Design review of an antibody Fv against Hyalella azteca programmed cell death protein 5

The target is programmed cell death protein 5 from Hyalella azteca, possibly a single domain of it. The site spans several helices and a loop. All structures and binding effects described here are computed, not measured.

Target sequence: MRSQAQQQEQQERETTKKSIIGQVLSQEAAARLNTICLAKPDKGKQLEAFIINLATSGRLMGKMSEPELISIVEQLNKQTSKNTKVKFDRRRAALDSDSD

Starting heavy and light chains: VH: EVQLQESGPSLVKPSQTLSLTCSVTGDSLPFEAYSWIRKFPGNKLEYMGYISFFGSTGYHPSLKSRISITRDTSKNQHYLQLSSVTTEDTATYYCANGFLEYWGEGTLVTVSA VL: DIVLTQSPATLSVTPGDSVSLSCRASQSVGIRLHWYQQKSHESPRLLIKYRRYLESGIPSRFSGSGSGTDFTLSINSVETEDFGMYFCQQNFEDPHTFGGGTKLEIK

Computed backbone of the complex, before any changes:
Amino acid sequence: MRSQAQQQEQQERETTKKSIIGQVLSQEAAARLNTICLAKPDKGKQLEAFIINLATSGRLMGKMSEPELISIVEQLNKQTSKNTKVKFDRRRAALDSDSD
Amino acid sequence: EVQLQESGPSLVKPSQTLSLTCSVTGDSLPFEAYSWIRKFPGNKLEYMGYISFFGSTGYHPSLKSRISITRDTSKNQHYLQLSSVTTEDTATYYCANGFLEYWGEGTLVTVSA
Amino acid sequence: DIVLTQSPATLSVTPGDSVSLSCRASQSVGIRLHWYQQKSHESPRLLIKYRRYLESGIPSRFSGSGSGTDFTLSINSVETEDFGMYFCQQNFEDPHTFGGGTKLEIK
């Protein structure tokens, strides 16, 4: 019973994350994310986590367009190149903190 | 901690434009969006619109012809303008971040002759 | 526009009672239904995001459930600090909308 409850809770968190991503990306942005995930799985997972954090912290107000996604990718690449990470609002990232 | 504060006139005459400023202080996070909400007499809330980090806006359809939300990122401020007001626009006006987690204290704006 | 209908409009209770507040959406909002509390002379406060996840600092006597069109906010053993207005809000599609509110008041 405890193991089933923990598995169900984890599945609901995973479903919630996937639902958020599906609701906050345009079709074109989702296709671009998919391409990134196939080409560079680690970067794709990083980007997904970042998108979820933006959505759950209220920074994505509608569907993210492909140009907006590209802008985020470019900003993350600049910060990684400078060894600087984009800070997330940890006070509002309960869904991400549970998965991390 | 992020803090938001509304400022502007408390009394506006019908047909004029209501102009409010939201000043944001504290540890501002990157990629932040901001929203305006109002509360009518009788405890009804209306989501008026937002400005995203990218500068795009979305407005409530009933306000779209009269509303403008803008920002000045160098001053860490965002602005609400609502034109052609009537007494039906009397409300407490709030600014908030995009997910409505952090709210200003609100400012009562009365529209009367 | 997605209409959120909250019921009851007013709920009169004694501290210690357990209560449920309803929010029904005119069409599916998936899981993007959030709950706010507004006490007298205060700004609204986020209680629950995505129908069930408590915001940091919110007491565990609050819980949320539902999906699609039917959502519930539950308060187990109401305390005197809980009286005030409760609003649901959807950000599934534009325009974002609030429910009409439920007033929780002392009997």
């Amino acid at each position: 019973m405890r193991s089933q409850a923990q598995q169900q809770e984890q599945q609901e968190r995973e479903t919630t994350k996937k639902s958020i991503i599906g609701q906050v990306l345009s079709q074109e942005a989702a296709a671009r994310l998919n391409t990134i995930c196939l080409a560079k799985p680690d970067k794709g997972k990083q980007l997904e986590a970042f998108i979820i954090n933006l959505a759950t912290s209220g920074r994505l107000m509608g569907k993210m367009s492909e140009p907006e996604l590209i802008s985020i990718v470019e900003q993350l690449n600049k910060q990684t190149s400078k060894n600087t990470k984009v800070k997330f609002d940890r006070r509002r990232a309960a869904l991400d903190s549970d998965s991390d | 901690e992020v803090q938001l504060q509304e400022s502007g006139p408390s009394l506006v005459k019908p047909s004029q434009t209501l102009s409010l400023t939201c000043s944001v202080t504290g540890d501002s996070l990157p990629f932040e969006a901001y929203s305006w909400i109002r509360k009518f007499p009788g405890n009804k809330l209306e989501y008026m619109g937002y400005i995203s980090f990218f500068g795009s806006t979305g407005y409530h359809p009933s306000l779209k012809s009269r509303i403008s939300i803008t920002r000045d990122t160098s001053k860490n401020q965002h602005y609400l303008q609502l034109s052609s007001v009537t007494t039906e626009d009397t409300a407490t006006y709030y600014c908030a971040n995009g997910f409505l987690e952090y709210w200003g204290e609100g400012t009562l704006v009365t529209v009367s002759a | 526009d997605i209409v959120l209908t909250q019921s009851p409009a007013t709920l009169s209770v004694t501290p210690g009672d357990s209560v449920s507040l309803s929010c029904r959406a005119s069409q599916s909002v998936g899981i993007r239904l959030h709950w706010y509390q507004q006490k007298s002379h205060e700004s609204p406060r986020l209680l629950i995001k995505y129908r069930r996840y408590l915001e940091s600092g919110i007491p565990s006597r609050f819980s949320g459930s539902g999906s699609g069109t039917d959502f519930t906010l539950s308060i187990n053993s109401v305390e005197t600090e809980d009286f005030g207005m409760y609003f649901c809000q959807q950000n599934f599609e534009d325009p974002h909308t609030f429910g009409g509110g439920t007033k929780l008041e002392i009997k």

Numbering is sequential along each chain, not by an antibody scheme. Binder residues are marked heavy or light, and the rest are the target's. Each trial is compared with the parent sequence, the best design up to that point.

Trial 1 combines heavy F53→P, G98→I and Y102→F, and predicted affinity is essentially unaltered. In a different pose, heavy P53 in CDR-H2 grazes T56, where the phenylalanine grazed Q75. In CDR-H3, heavy I98 rests against G58, which the glycine only brushed, and heavy 102 stays clear of the target. The mutations are not kept.

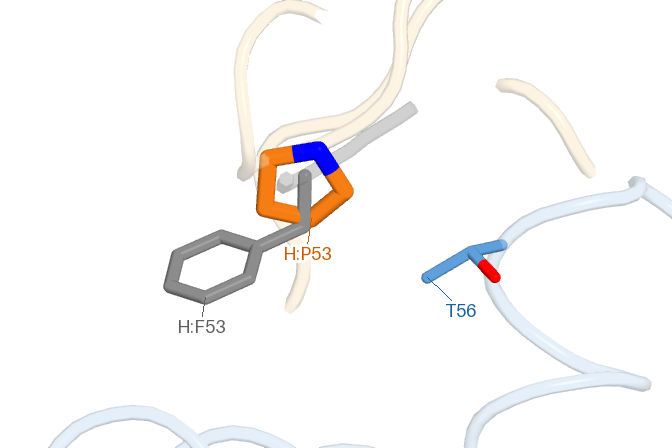
Heavy F53→P near target T56, with the old binder laid onto the new pose, the old side chain gray, the new one orange and target residues blue. Dashes in these pictures mark polar contacts in a single prediction; the text follows the consensus of the predictions, so the two can differ.

Trial 2, with heavy P30→G, F99→L and Y102→D, is predicted to bind about as well as the parent sequence. Heavy D102 gains a salt bridge to R91, but heavy L99 only skims G58, where the ring lay against S57 and G58. The pose shifts, heavy F31 leaves target F50, and heavy 30 in CDR-H1 still makes no lasting contact. Gains and losses may cancel, and the parent sequence stays.

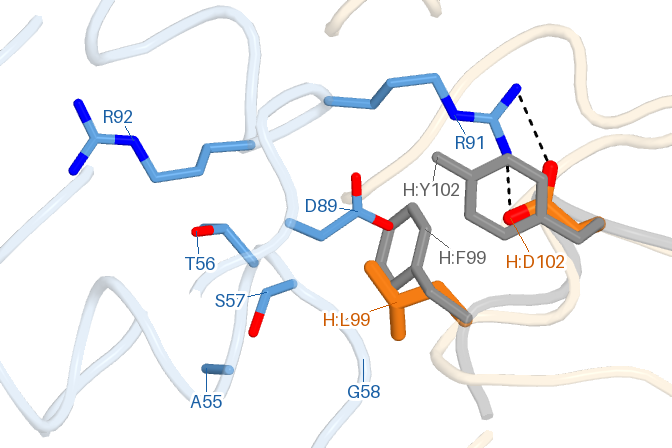
Heavy F99→L and Y102→D with target A55 to G58, D89, R91 and R92.

The heavy Y50→F mutant of trial 3 should bind less avidly than the parent sequence, and it is dropped. This CDR-H2 tyrosine lies against M61, and the mutant cannot be placed reliably. Only a hydroxyl is removed, so that group appears to matter, though the contacts do not show why.

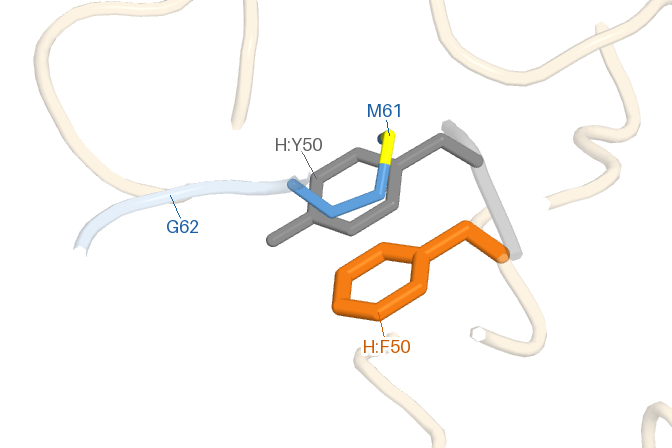
Heavy Y50→F beside target M61 and G62.

In trial 4, predicted affinity following light Y50→S decreases. The CDR-L2 tyrosine covers I20 and T56, and serine is probably too small to bury that surface. The mutant's pose is uncertain, and the tyrosine stays.

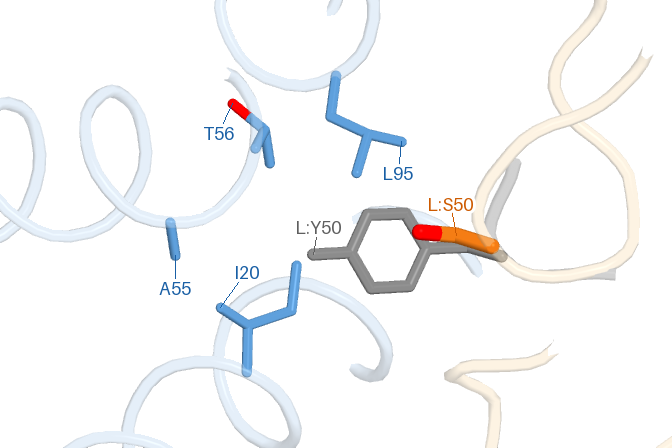
Light Y50→S, laid onto the earlier pose, with target I20, A55, T56 and L95.

With heavy E101→Q in trial 5, the modelled hold on the target is about unchanged. This CDR-H3 glutamate has no persistent contact to lose, but the mutant has no dependable pose, so the tie says little. The mutation is not kept.

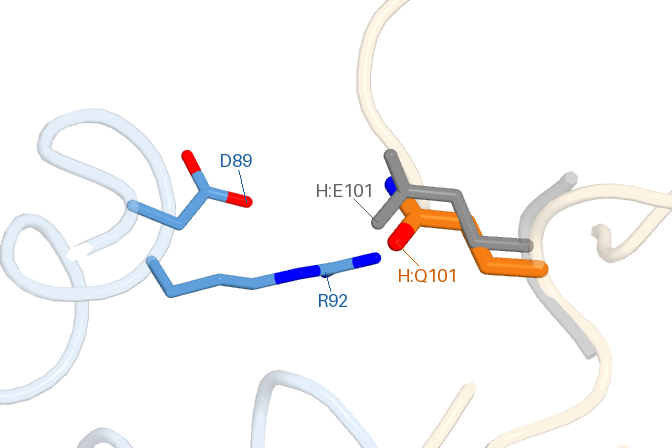
Heavy E101→Q with target D89 and R92.

Trial 6 introduces heavy S28→D, light R32→F and light D94→E, and produces a large predicted gain in binding. In CDR-L1, light R32 reached only Q23, whereas light F32 lies across S19, I20 and Q23. A ring plausibly suits this partly nonpolar helix face better than a charge. Heavy D28 makes no stable contact, and light E94 in CDR-L3 brushes G62 as well as M61.

The pose also shifts. Light K49 hydrogen-bonds to the T56 backbone, the light N91 backbone bonds to Q23, and light R52 pairs with E9, while heavy F31 leaves target F50 and heavy A33 leaves M61. No mutation can be credited alone, and all three enter the parent sequence.

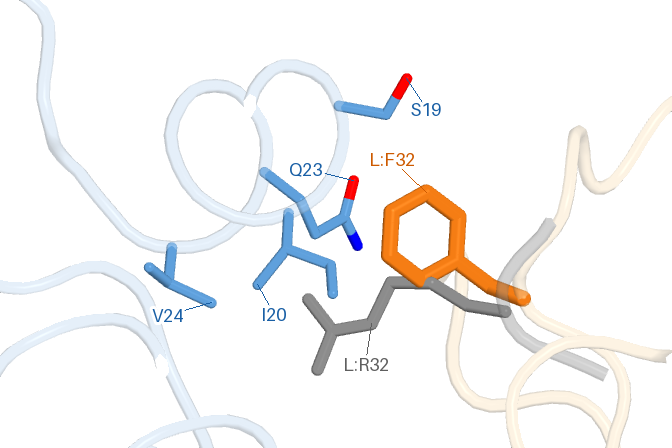
Light R32→F with target S19, I20, Q23 and V24.

Trial 7 makes heavy A33→P, heavy F99→W and light N91→R, and predicted affinity is compromised. Heavy P33 adds G58 and M61 to the alanine's contact with R59, and heavy W99 keeps the packing along T56 to G58 while bonding to the T56 backbone. Light R91, however, loses the bond to Q23 and only grazes M61, and heavy F54 leaves M64. The new contacts may not repay the cost of fitting these residues in, and the set is dropped.

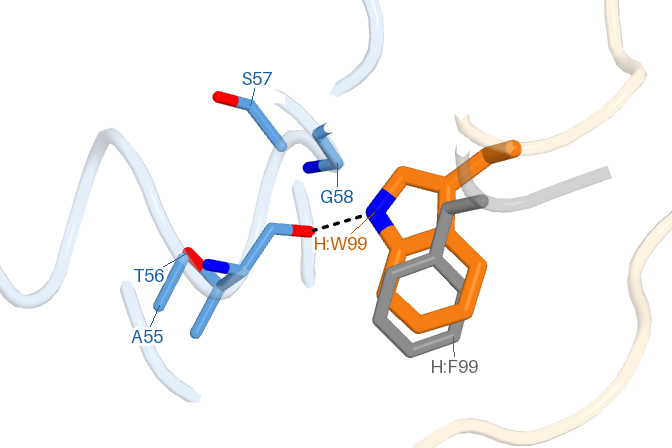
Heavy F99→W with target A55 to G58.

Trial 8, carrying heavy F99→L, light Y53→L and light F92→W, is a much weaker predicted binder than the parent sequence and is set aside. No reliable pose emerges. Heavy F99 had covered T56 to G58, and light F92 only brushed Q23. Light Y53 in CDR-L2 had packed against R13, T16 and L95 and hydrogen-bonded to T16. Since heavy L99 was tolerated in trial 2, the light mutations are the likelier cause.

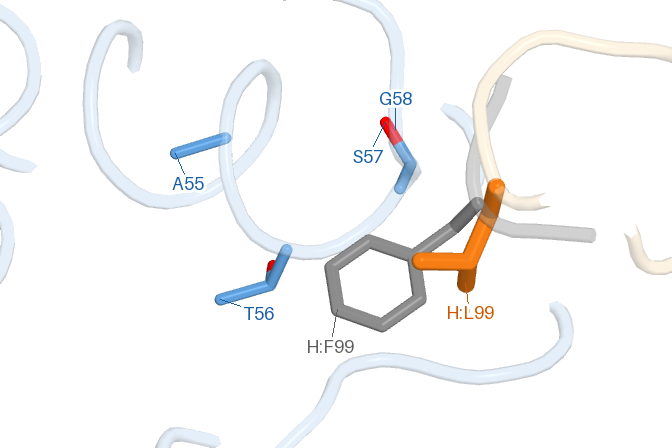
Heavy F99→L with target A55 to G58.

The trial 9 mutant, with heavy F99→T, light R52→T and light Y53→S, should bind far less avidly and is not kept. Small polar residues replace two packed rings and the arginine that pairs with E9. Any of these losses could contribute, and the pose is too uncertain to separate them.

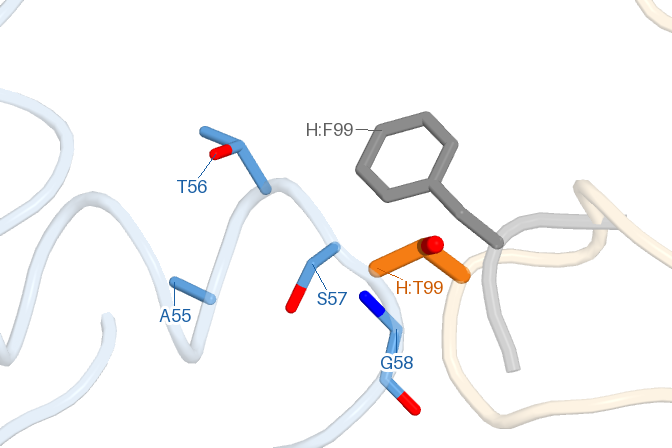
Heavy F99→T with target A55 to G58.

In trial 10, predicted affinity following heavy Y50→M, light I31→S and light Y50→Q falls sharply. The original residues cover M61 (heavy Y50), T16 and S19 (light I31), and I20, T56 and L95 (light Y50). The discarded mutant has no trustworthy pose, but the result agrees with trials 3 and 4, where changing either tyrosine alone was unfavorable.

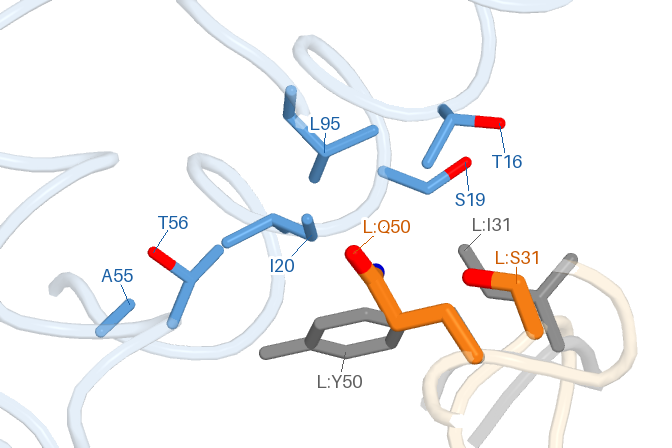
Light Y50→Q and I31→S, laid onto the earlier pose, with target T16, S19, I20, T56 and L95.

With heavy Y102→I, light F32→H and light R52→Y in trial 11, the modelled hold loosens. Light H32 keeps the ring's contacts and adds hydrogen bonds to S19 and Q23. Light Y52 rests on E12 but gives up the salt bridge to E9, and heavy 102 loses a faint contact with R91. Heavy F54 also leaves M64 and I72, and heavy F99 leaves G58. These losses seem to outweigh the new bonds, and the parent sequence stays.

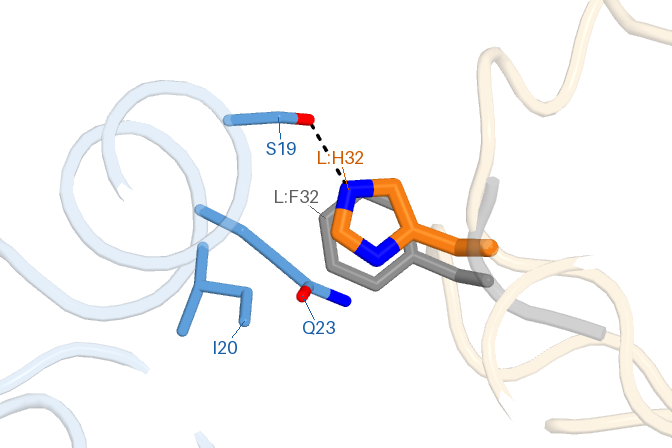
Light F32→H with target S19, I20 and Q23.

Trial 12 introduces heavy P30→E, heavy A33→V and light I31→V, and produces a predicted gain in binding. Heavy E30 keeps a backbone bond to R59 and adds a hydrogen bond to Q79. Heavy V33 reaches M61 as well as R59, and heavy F31 gains L54, R59 and Q75. Meanwhile, light V31 only skims T16, where isoleucine covered T16 and S19, and heavy F54 leaves M64. A closer CDR-H1 fit may explain the gain, although trial 7 had some of these contacts and fared worse. All three mutations are carried forward.

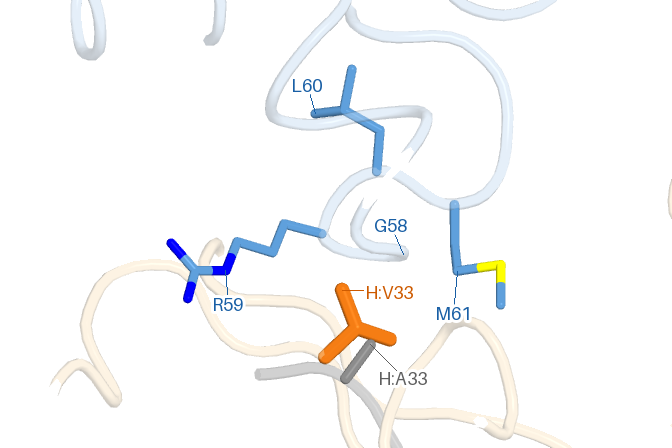
Heavy A33→V with target G58, R59, L60 and M61.

Trial 13 makes light Y53→V, and predicted affinity is severely compromised. The tyrosine spans R13, A94 and L95, whereas valine reaches only A94, and light R51 loses its salt bridge to E12. The ring probably bridges these target segments and steadies CDR-L2, which could also account for part of trials 8 and 9. The tyrosine stays.

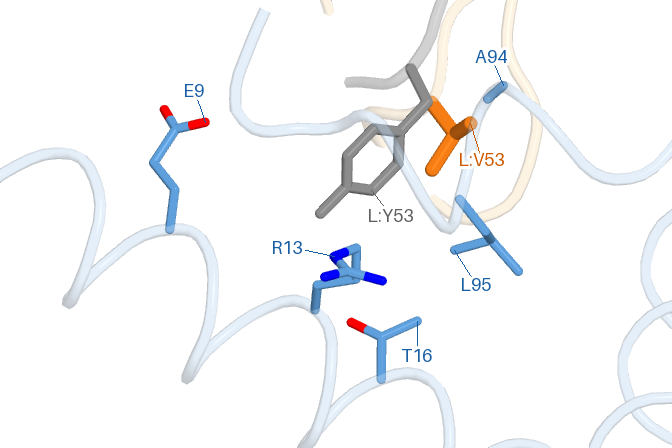
Light Y53→V with target E9, R13, T16, A94 and L95.

Trial 14, with heavy S56→R, is a stronger predicted binder than the parent sequence. The CDR-H2 serine has no lasting contact, while arginine forms a salt bridge with E68 and a hydrogen bond to the M61 backbone. Its length and positive charge appear to recruit partners that serine cannot reach. The mutation is kept.

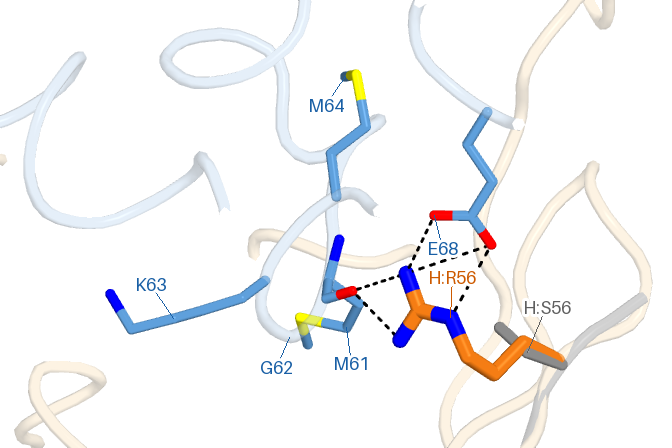
Heavy S56→R with target M61 to M64 and E68.

The trial 15 mutant, with heavy F99→L, heavy E101→Q and light G30→D, should bind much as the parent sequence does. Heavy L99 only skims the stretch from T56 to G58, and heavy Q101 trades the salt bridge that the glutamate now makes with R91 for faint contacts with S57 and R91. In possible compensation, light D30 in CDR-L1 gains a hydrogen bond to S19, and heavy G98 bonds backbone to backbone with G58. The set is not kept.

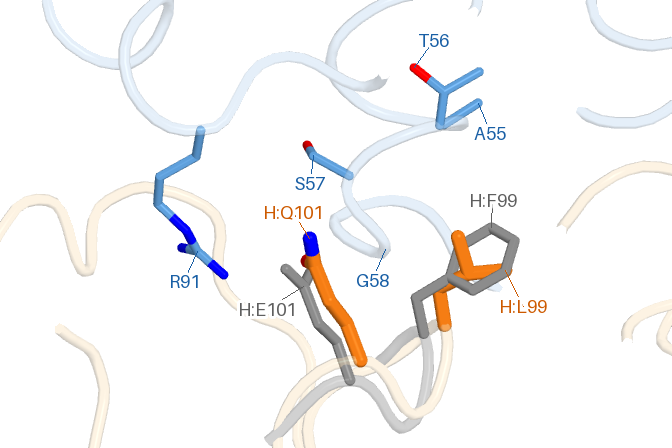
Heavy F99→L and E101→Q with target A55 to G58 and R91.

The best design is that of trial 14, carrying heavy S28→D, P30→E, A33→V and S56→R with light I31→V, R32→F and D94→E. It is predicted to bind far better than the start, with moderate confidence in the interface.

Final heavy and light chains: VH: EVQLQESGPSLVKPSQTLSLTCSVTGDDLEFEVYSWIRKFPGNKLEYMGYISFFGRTGYHPSLKSRISITRDTSKNQHYLQLSSVTTEDTATYYCANGFLEYWGEGTLVTVSA VL: DIVLTQSPATLSVTPGDSVSLSCRASQSVGVFLHWYQQKSHESPRLLIKYRRYLESGIPSRFSGSGSGTDFTLSINSVETEDFGMYFCQQNFEEPHTFGGGTKLEIK

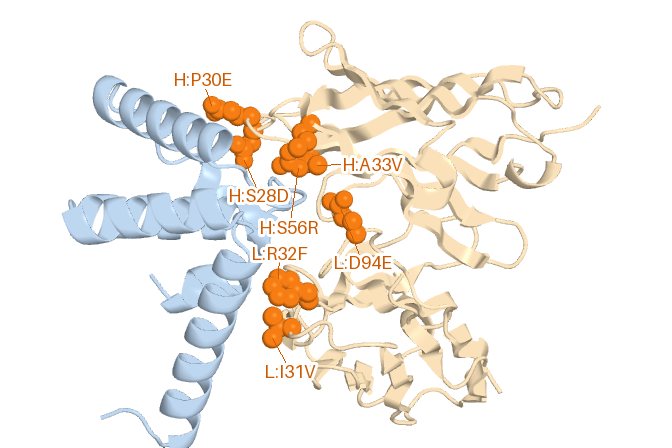
The final complex, with the target pale blue, the binder pale orange and side chains that differ from the start as orange spheres.

Against this target, the predictions favor aromatic cover with complementary charges around it. Single mutations support tyrosine at light 53 over R13 and L95, at light 50 over I20 and T56, and at heavy 50 against M61, along with arginine at heavy 56 for E68. Light F32 across S19, I20 and Q23 and heavy V33 against R59 and M61 are supported only in combination. The final model also packs heavy F31 against target F50, L54, R59, Q75 and F88, heavy F54 against E68 and I72, and heavy F99 along T56 to G58, where leucine can be tolerated. Acidic heavy D28, E32 and E101 meet R59 and R91, while basic light R51 and R52 meet E12 and E9. The predictions argue against replacing those three tyrosines, and against giving up established packing or salt bridges simply to add hydrogen bonds.